The target was an HTH hxlR-type domain-containing protein from the Asgard group, possibly a single domain of it.

Target sequence: MMKRWEHIFDCLSTKGVFRIIIYLAREENPVNFSQIDKNIPSIGKQAINTATLCLILNGLVEEKREPKHNQRLLCLTPFGRRIGQYLLGLLEIQE

Starting antibody Fv, numbered sequentially along each chain: VH: QVQLQQSGAELVKPGASVKISCKASGYTFTSSYMNWVKQRPGKGLEWIGQIHPGIGSTNYNGKFKGKATLTADKSSSTAYMQFSSLTSEDSAVYFCARLPRKDTPLDGYWGQGTTLTVSS VL: DIQMTQTTSSLSASLGDRVSISCRASQDIFGVLNWYQQKPDGTVKLLIHYAEKLRSGVPSRFSGSGFGTDYSLTITNLEQEDIATYFCQQMFGYPYTFGAGTKLEIK

The predicted pose of the binder on its target:
Amino acid sequence: MMKRWEHIFDCLSTKGVFRIIIYLAREENPVNFSQIDKNIPSIGKQAINTATLCLILNGLVEEKREPKHNQRLLCLTPFGRRIGQYLLGLLEIQE
Amino acid sequence: QVQLQQSGAELVKPGASVKISCKASGYTFTSSYMNWVKQRPGKGLEWIGQIHPGIGSTNYNGKFKGKATLTADKSSSTAYMQFSSLTSEDSAVYFCARLPRKDTPLDGYWGQGTTLTVSS
Amino acid sequence: DIQMTQTTSSLSASLGDRVSISCRASQDIFGVLNWYQQKPDGTVKLLIHYAEKLRSGVPSRFSGSGFGTDYSLTITNLEQEDIATYFCQQMFGYPYTFGAGTKLEIK
């Protein structure tokens, strides 16, 4: 059993992580925390911070800096998008 | 239909600078990374870096930091790669590419390549 | 940097044959691997995304498989247009890296 997958599964079990992945998978451009909070308000800001930290540490999300305004922006890595595709696929099976 | 049209071949002297262009059409230029790849004759492919034209963010292969500068012009949907202090090791074909990041039919397109020859 | 190794630099095969091209990563890349075809004229096409997902418009005789560090591209029923060099590429981590390529010739 690969231990890296265990850390990824632990992260995926964190509150709000699935919803953040799905939201980022639908976005064309990197987004800021305010956009995440507005579009998934039931999670709460603390949970968004915790979820994004685990996503970054596990290589599913990367942070970018917008140079003109020095905004923190988030997007899925290619690995994160692959995980997101599998998650969306599971939702389609149940439907 | 996605198209990436690159500027023509360049013949330059050692120590010079050059700027290669890549004009994109058929997708929203500001919504996707533009990547640059080097290929020397009979050699494999080397990823140089990428730029997100919408936010201006770049990532460089450390091997090309200080050698290549990536920029983009949103109004013309054109990405640029500038080299400085050229040597014979920089002679290669250079591609721009929309590498697959999403699972969409808009990903995976490459430009036709631009041949750069550095001749003393 | 994640190294991508294609041990076989060239292959010769006959029309109608089945060939497999191997690609090994220096670490687990979790299937975040692409396969490209470069024709003799230099044009490059994406064949496979995420190790196994066939790109729309690519013939079904192309397939990809693998997990962890070991990946392969399989071509069945070889045709003349399959003369090309085939590259793997990982996009799991920066810098994105390519294999050295495997040149396929039809004898």
């Amino acid at each position: 059993m690969m231990k890296r997958w265990e850390h990824i599964f632990d992260c995926l079990s964190t509150k709000g992580v699935f919803r953040i992945i799905i939201y980022l998978a639908r976005e064309e451009n990197p987004v800021n925390f305010s956009q995440i909070d507005k579009n998934i308000p039931s999670i709460g800001k603390q949970a968004i911070n915790t979820a994004t930290l685990c996503l970054i540490l596990n290589g599913l999300v990367e942070e970018k800096r917008e140079p003109k305004h020095n905004q923190r922006l988030l997007c899925l890595t290619p690995f994160g998008r692959r995980i997101g595709q599998y998650l969306l696929g599971l939702l389609e099976i149940q439907e | 239909q996605v198209q990436l049209q690159q500027s023509g071949a360049e013949l330059v002297k050692p120590g010079a600078s050059v700027k290669i262009s890549c004009k994109a059409s058929g997708y929203t230029f500001t919504s996707s990374y533009m990547n640059w790849v080097k290929q020397r004759p009979g050699k494999g492919l080397e990823w140089i870096g990428q730029i997100h034209p919408g936010i201006g963010s770049t990532n460089y292969n450390g091997k090309f930091k200080g050698k290549a500068t990536l920029t983009a012009d949103k109004s013309s949907s054109t990405a640029y790669m500038q080299f400085s202090s050229l040597t014979s090791e920089d002679s290669a074909v250079y591609f721009c590419a929309r590498l697959p990041r999403k699972d969409t039919p808009l990903d995976g397109y490459w430009g036709q390549g631009t041949t750069l020859t550095v001749s003393s | 940097d994640i190294q991508m190794t294609q041990t076989t630099s060239s292959l010769s095969a006959s029309l109608g044959d089945r060939v497999s091209i191997s690609c090994r990563a220096s670490q687990d890349i979790f299937g975040v691997l692409n396969w490209y075809q470069q024709k003799p004229d230099g044009t490059v096409k994406l064949l496979i995304h995420y190790a196994e997902k066939l790109r729309s418009g690519v013939p079904s005789r192309f397939s990809g498989s693998g997990f962890g560090t070991d990946y392969s591209l399989t071509i069945t029923n070889l045709e003349q247009e399959d003369i090309a060099t085939y590259f793997c590429q990982q996009m799991f981590g920066y810098p994105y890296t390519f294999g050295a390529g495997t040149k396929l010739e039809i004898k």

All structures here were modeled, so every effect on binding should be read as a prediction rather than a measurement.

## Mutant 1: heavy-chain R101Q, light-chain F92K

Predicted affinity rose over the starting design with heavy-chain R101Q and light-chain F92K. In CDR-H3, R101 had formed a salt bridge with target E62 and a hydrogen bond to the target L76 backbone, but lay near the positive target R81. Glutamine gave up those bonds, removed the like charge and still rested against target P78. In CDR-L3, K92 kept the contact with target F79 but lost that with R4. Relief of repulsion may have helped, although neither change was tested alone. This mutant became the current lead.

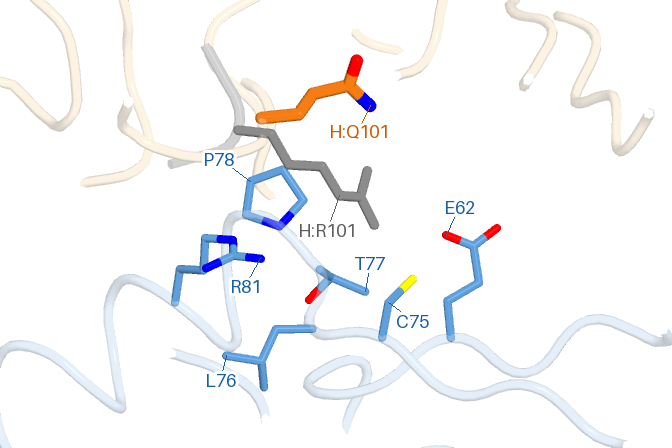
Heavy-chain R101Q near target E62, P78 and R81, with the old side chain in gray, the new one in orange and target residues in blue. Each close-up shows one of several predicted models, with close polar atoms joined by dashes; only those that persist from model to model count as bonds in the text.

## Mutant 2: light-chain D28S, G31A

Light-chain D28S and G31A, both in CDR-L1, were expected to reduce affinity sharply. D28 had only grazed target R4, and serine made no lasting contact. Alanine, like glycine before it, brushed target R82, and also reached Y86. Such faint contacts did not explain so large a loss, though the loop may have depended on glycine's backbone freedom.

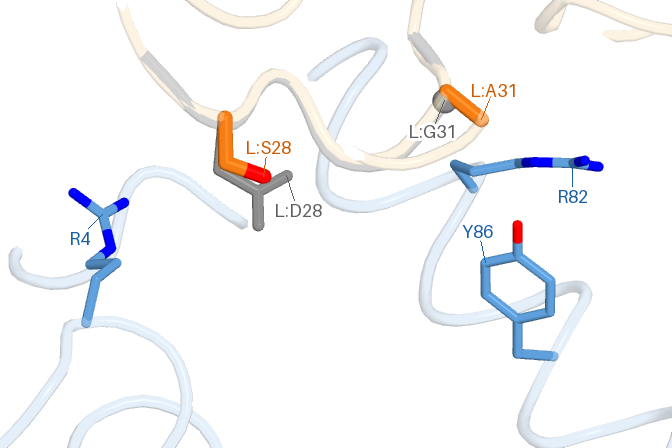
Light-chain D28S and G31A with target R4, R82 and Y86.

## Mutant 3: light-chain V32I, Y50L

With light-chain V32I and Y50L, the design was far inferior by the score. V32 in CDR-L1 had nestled against the target's helical P78, F79 and R82, while Y50 in CDR-L2 had hydrogen-bonded to the P78 backbone and lain against R82 and Q85. The mutant could not be placed reliably on the target. Crowding by isoleucine or loss of the tyrosine ring and hydroxyl could each have been responsible.

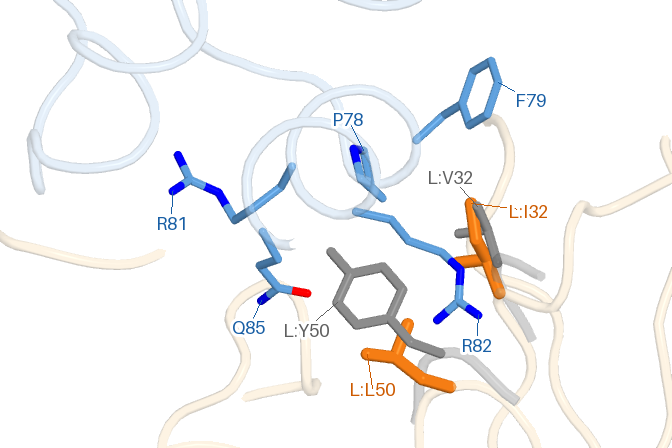
Light-chain V32I and Y50L with target P78, F79, R82 and Q85.

## Mutant 4: heavy-chain H52F, light-chain D28W

Heavy-chain H52F and light-chain D28W made predicted affinity fall steeply. H52 in CDR-H2 had been in marginal contact with target P30, as had light-chain D28 with target R4. Both changes put larger, more hydrophobic rings in place of polar groups, but the modeled binding mode was too uncertain to show which mattered.

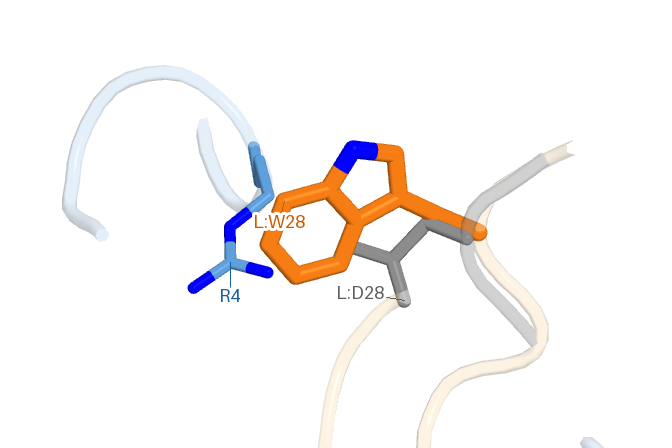
Light-chain D28W beside target R4, overlaid on the earlier design's pose.

## Mutant 5: heavy-chain K102G, light-chain E52K

The combination of heavy-chain K102G and light-chain E52K was expected to enhance affinity. K102 in CDR-H3 had hydrogen-bonded to the backbone of target E28, whereas glycine merely skimmed R81. In CDR-L2, E52K abolished a salt bridge with target R82. Meanwhile, heavy-chain D103 settled against target Q85, and light-chain Y50 against P78. Because both changes removed favorable-looking bonds, the gain may have come from the way neighboring residues fitted. This mutant became the current lead.

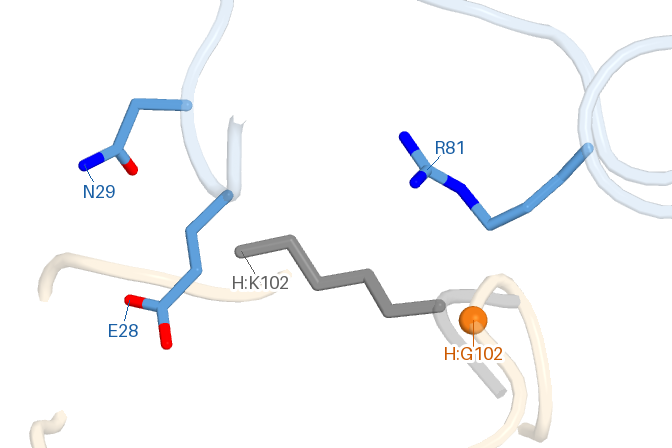
Heavy-chain K102G near target E28, N29 and R81.

## Mutant 6: heavy-chain Q101Y, G102K

Heavy-chain Q101Y and G102K lowered predicted affinity. Tyrosine pressed more closely on target P78 than glutamine had. The restored lysine recovered its hydrogen bond to the target E28 backbone, but also placed a positive charge against R81. That repulsion plausibly outweighed the added contacts, though the tyrosine's share was unknown.

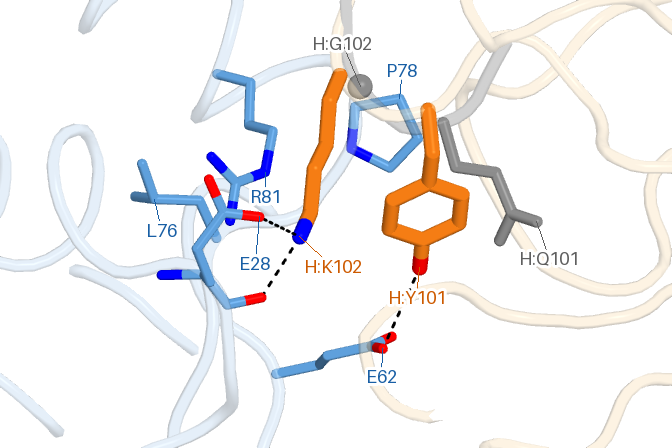
Heavy-chain Q101Y and G102K with target E28, P78 and R81.

## Mutant 7: heavy-chain Y33E, light-chain F30W

The mutant carrying heavy-chain Y33E and light-chain F30W was much inferior by the score. In CDR-H1, Y33 had lightly touched E62 and K64 on a target strand. Glutamate formed a salt bridge with K64 but brought a like charge near E62. In CDR-L1, F30 had fitted among target R4, W5, I8 and F79. Tryptophan lost W5 and I8 and reached G59 instead, suggesting that the larger ring suited this hydrophobic patch poorly. Either change could have contributed.

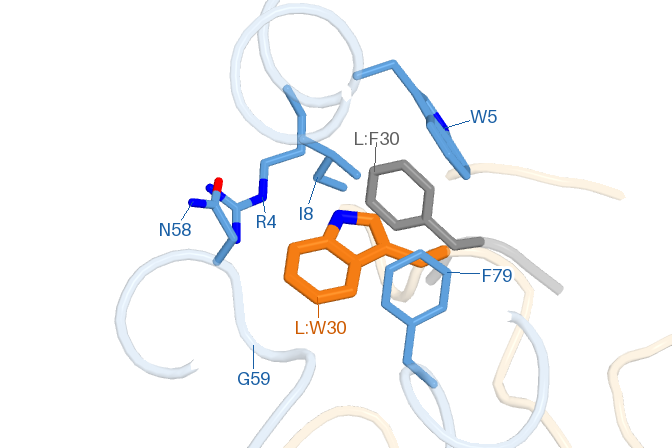
Light-chain F30W among target R4, W5, I8, G59 and F79.

## Mutant 8: light-chain D28Y, F30L

A large fall in predicted affinity followed light-chain D28Y and F30L. In the current lead, D28 formed a salt bridge with target R4, beside the patch occupied by F30. The changes removed that charge and the aromatic ring together, and no dependable binding mode emerged. Leucine may have been too small to fill the patch, but its effect was not isolated.

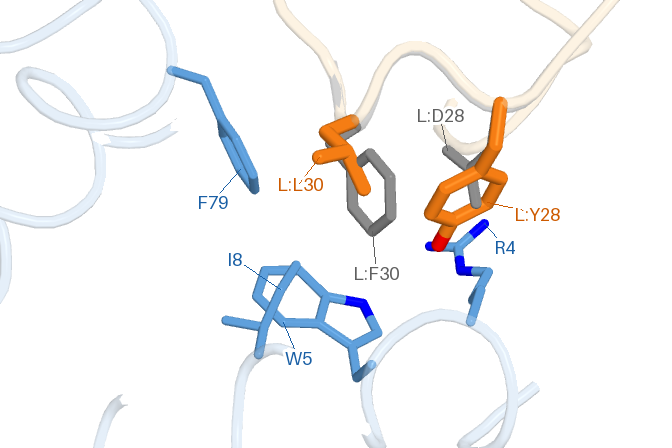
Light-chain D28Y and F30L near target R4, W5, I8 and F79, overlaid on the earlier design's pose.

## Mutant 9: heavy-chain Y33Q

Heavy-chain Y33Q alone raised predicted affinity. Where tyrosine had made glancing contact with target E62 and K64, glutamine hydrogen-bonded to K64, and heavy-chain I55 also closed against that lysine. A neutral amide probably suited this site because it could engage K64 without repelling the adjacent E62. This mutant became the current lead.

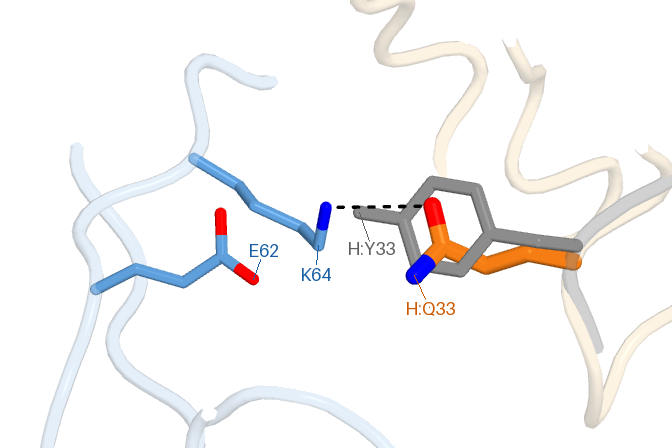
Heavy-chain Y33Q with target E62 and K64.

## Mutant 10: light-chain Y50F

Light-chain Y50F was expected to reduce affinity. Phenylalanine stayed against target R82 but lost both the contact with P78 and the hydrogen bond to its backbone. Since the side chains differ only by a hydroxyl, that group appeared to help anchor CDR-L2 to the target helix.

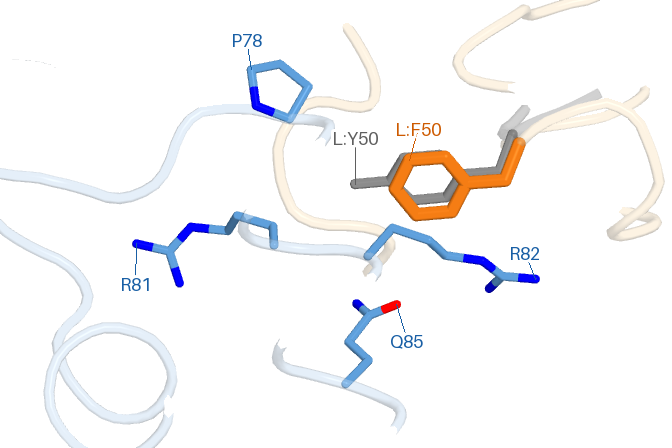
Light-chain Y50F near target P78, R81 and R82.

## Mutant 11: heavy-chain Q101Y, light-chain F30K

Predicted affinity fell far with heavy-chain Q101Y and light-chain F30K. Q101 had only brushed target P78 and R81, whereas F30 had filled the hydrophobic patch, and the mutant had no trustworthy placement. Because Y101 had been accommodated in mutant 6, suspicion fell mainly on the lysine, which would bring a positive charge among nonpolar groups and beside target R4.

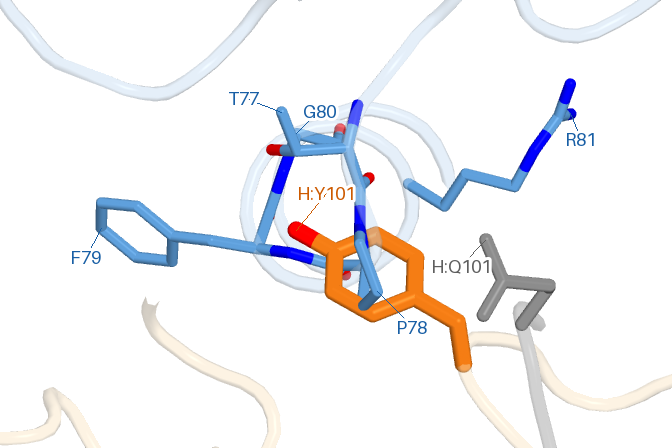
Heavy-chain Q101Y near target P78 and R81, overlaid on the earlier design's pose.

## Mutant 12: heavy-chain I55L, light-chain Y94N

By the score, heavy-chain I55L with light-chain Y94N was markedly inferior. I55 in CDR-H2 had lain against target P30, K64 and L73, while leucine touched N29 and P30, missing the strand residues. In CDR-L3, asparagine lost the contact and hydrogen bond that Y94 had made with target E62, probably for lack of reach. New hydrogen bonds from nearby heavy-chain residues did not compensate for the combined losses.

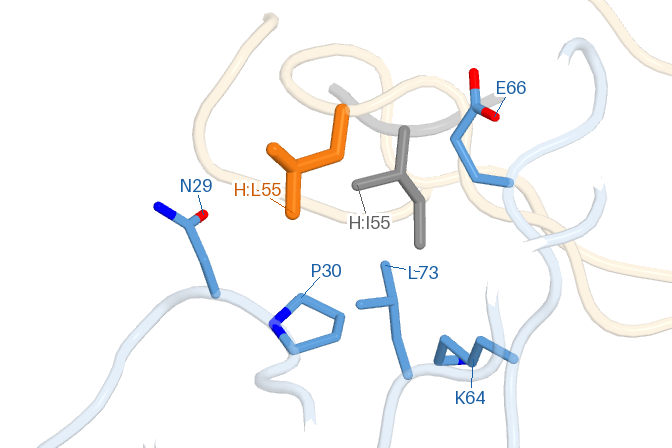
Heavy-chain I55L with target N29, P30, K64 and L73.

## Mutant 13: heavy-chain Q33D, light-chain D28W

Heavy-chain Q33D and light-chain D28W left predicted affinity essentially unchanged, and neither was kept. Aspartate turned the hydrogen bond with target K64 into a salt bridge, while tryptophan stayed against target R4 but forfeited the salt bridge there. The effects may have canceled, or both may have been small. Tolerance of W28 here hinted that heavy-chain H52F had been the problem in mutant 4, although the backgrounds differed.

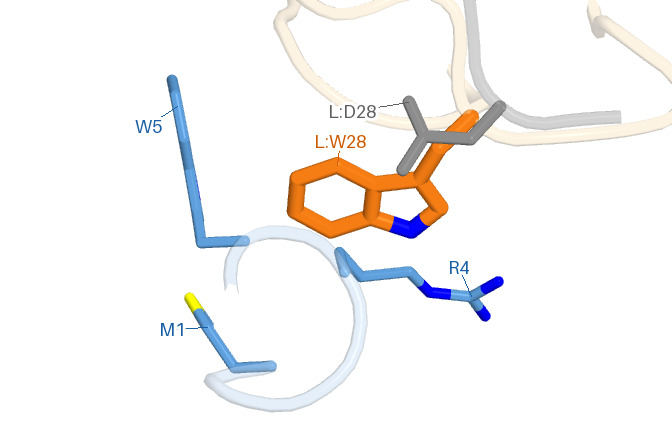
Light-chain D28W near target M1, R4 and W5.

## Mutant 14: heavy-chain H52M, I55S

Together, heavy-chain H52M and I55S were expected to reduce affinity greatly. Methionine preserved histidine's contact with target P30 and extended to K64, but serine only skirted target E66, P67 and L73. Heavy-chain Q33 also lost its hydrogen bond to K64. The methionine apparently could not replace the nonpolar surface that isoleucine had supplied.

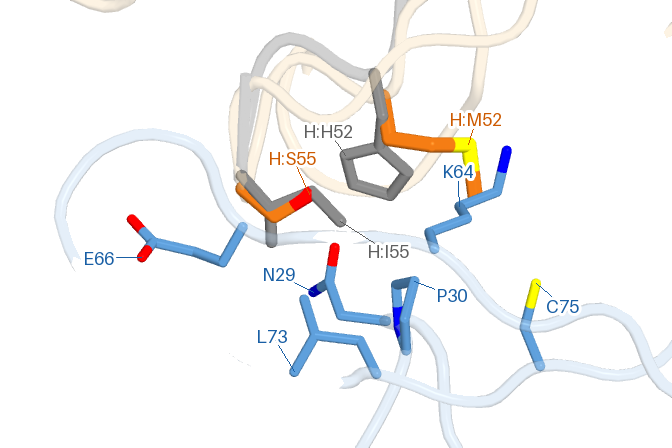
Heavy-chain H52M and I55S with target P30, K64, E66 and L73.

## Mutant 15: light-chain F30M

Predicted affinity declined with light-chain F30M. Methionine still touched target R4, W5 and F79 but no longer reached I8, and light-chain D28 lost its salt bridge with R4. Hydrophobicity alone therefore seemed insufficient. Together with the tryptophan, leucine and lysine mutants, this suggested that the patch preferred the size and flat shape of phenylalanine.

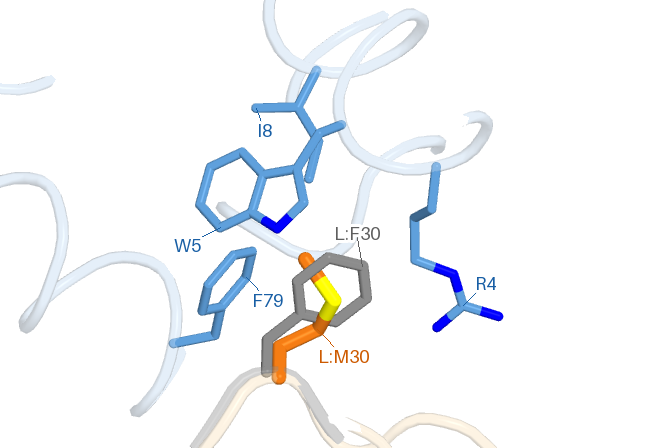
Light-chain F30M among target R4, W5, I8 and F79.

## Mutant 16: heavy-chain I55S

On its own, heavy-chain I55S produced a steep fall in predicted affinity. Serine retained target P30 but lost K64 and L73, and new contacts from heavy-chain H52 and N59 did not make up the difference. This change was thus sufficient for a loss of the kind seen in mutant 14. As leucine had also missed the strand residues, isoleucine's branching probably mattered as well as its bulk.

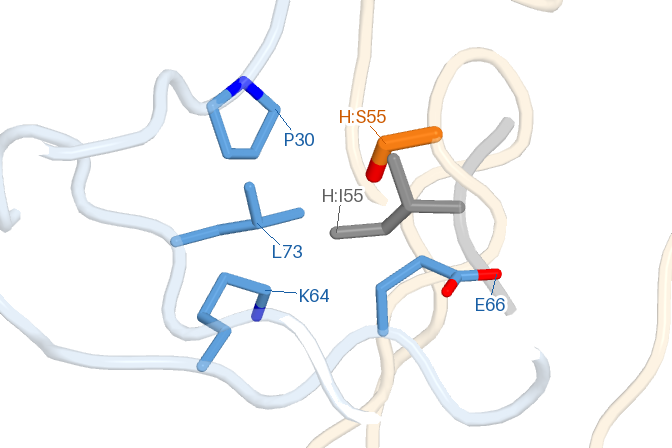
Heavy-chain I55S with target P30, K64 and L73.

## Mutant 17: heavy-chain G56T, light-chain K53D

Heavy-chain G56T with light-chain K53D was about level with the current lead by the score, and was not carried forward. In CDR-H2, threonine firmed up a faint contact with target P67. In CDR-L2, aspartate replaced a like-charge contact with target R82 by a salt bridge. Both looked favorable, so the contacts did not explain the absence of a gain.

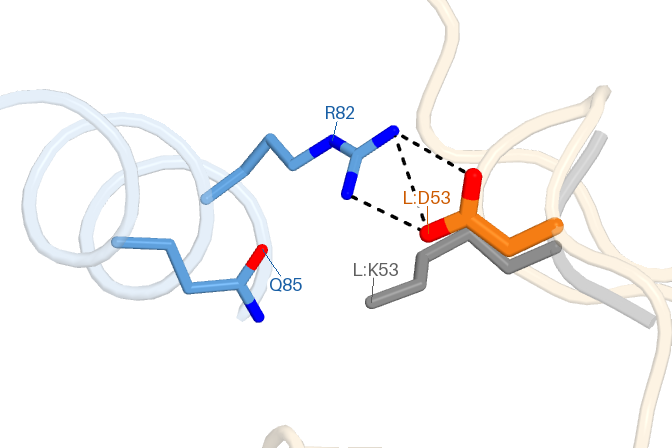
Light-chain K53D with target R82 and Q85.

## Mutant 18: heavy-chain D103H, light-chain Y50W

Predicted affinity fell with heavy-chain D103H and light-chain Y50W. In CDR-H3, histidine touched target Q85 as lightly as aspartate had. Tryptophan lay against target R82 but lost the contact and backbone hydrogen bond at P78. The resemblance to Y50F pointed to the missing hydroxyl, although a cost from D103H could not be excluded.

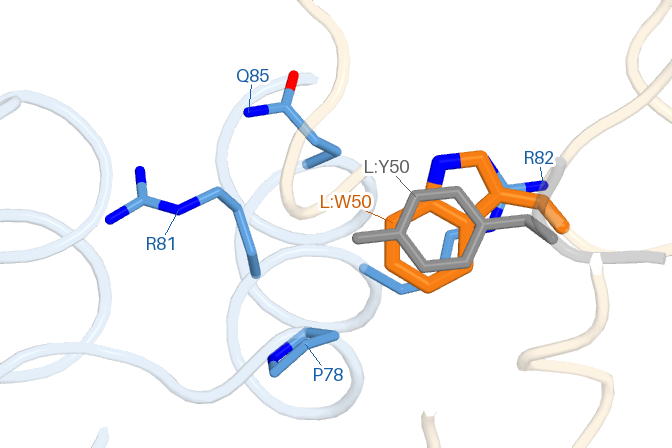
Light-chain Y50W near target P78, R81 and R82.

## The final design

Mutant 9 was the best overall, far superior to the starting design by the score and with a confidently modeled interface. It carried heavy-chain Y33Q, R101Q and K102G, and light-chain E52K and F92K.

Final sequence: VH: QVQLQQSGAELVKPGASVKISCKASGYTFTSSQMNWVKQRPGKGLEWIGQIHPGIGSTNYNGKFKGKATLTADKSSSTAYMQFSSLTSEDSAVYFCARLPQGDTPLDGYWGQGTTLTVSS VL: DIQMTQTTSSLSASLGDRVSISCRASQDIFGVLNWYQQKPDGTVKLLIHYAKKLRSGVPSRFSGSGFGTDYSLTITNLEQEDIATYFCQQMKGYPYTFGAGTKLEIK

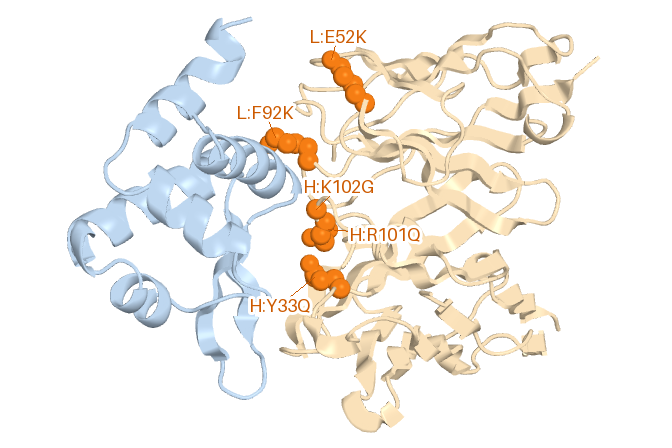
The final complex, with the target in pale blue, the binder in pale orange and side chains that differ from the start as orange spheres.

The predictions favored phenylalanine at light-chain 30, against target R4, W5, I8 and F79, and isoleucine at heavy-chain 55, spanning target P30, K64 and L73. They also favored tyrosine at light-chain 50, with its hydroxyl on the target P78 backbone, and glutamine over tyrosine at heavy-chain 33, facing target K64. Single changes supported each of these preferences. Evidence for keeping light-chain G31, V32 and Y94 and heavy-chain H52, and for small or neutral residues at heavy-chain 101 and 102, came only from paired changes.

The choices to avoid, on these predictions, were reshaping either hydrophobic anchor, removing the light-chain Y50 hydroxyl and, more tentatively, placing positive CDR-H3 residues beside target R81. No mutant that introduced a salt bridge improved on the current lead, so close fit and well-placed hydrogen bonds appeared to matter more to this target than added charge pairs.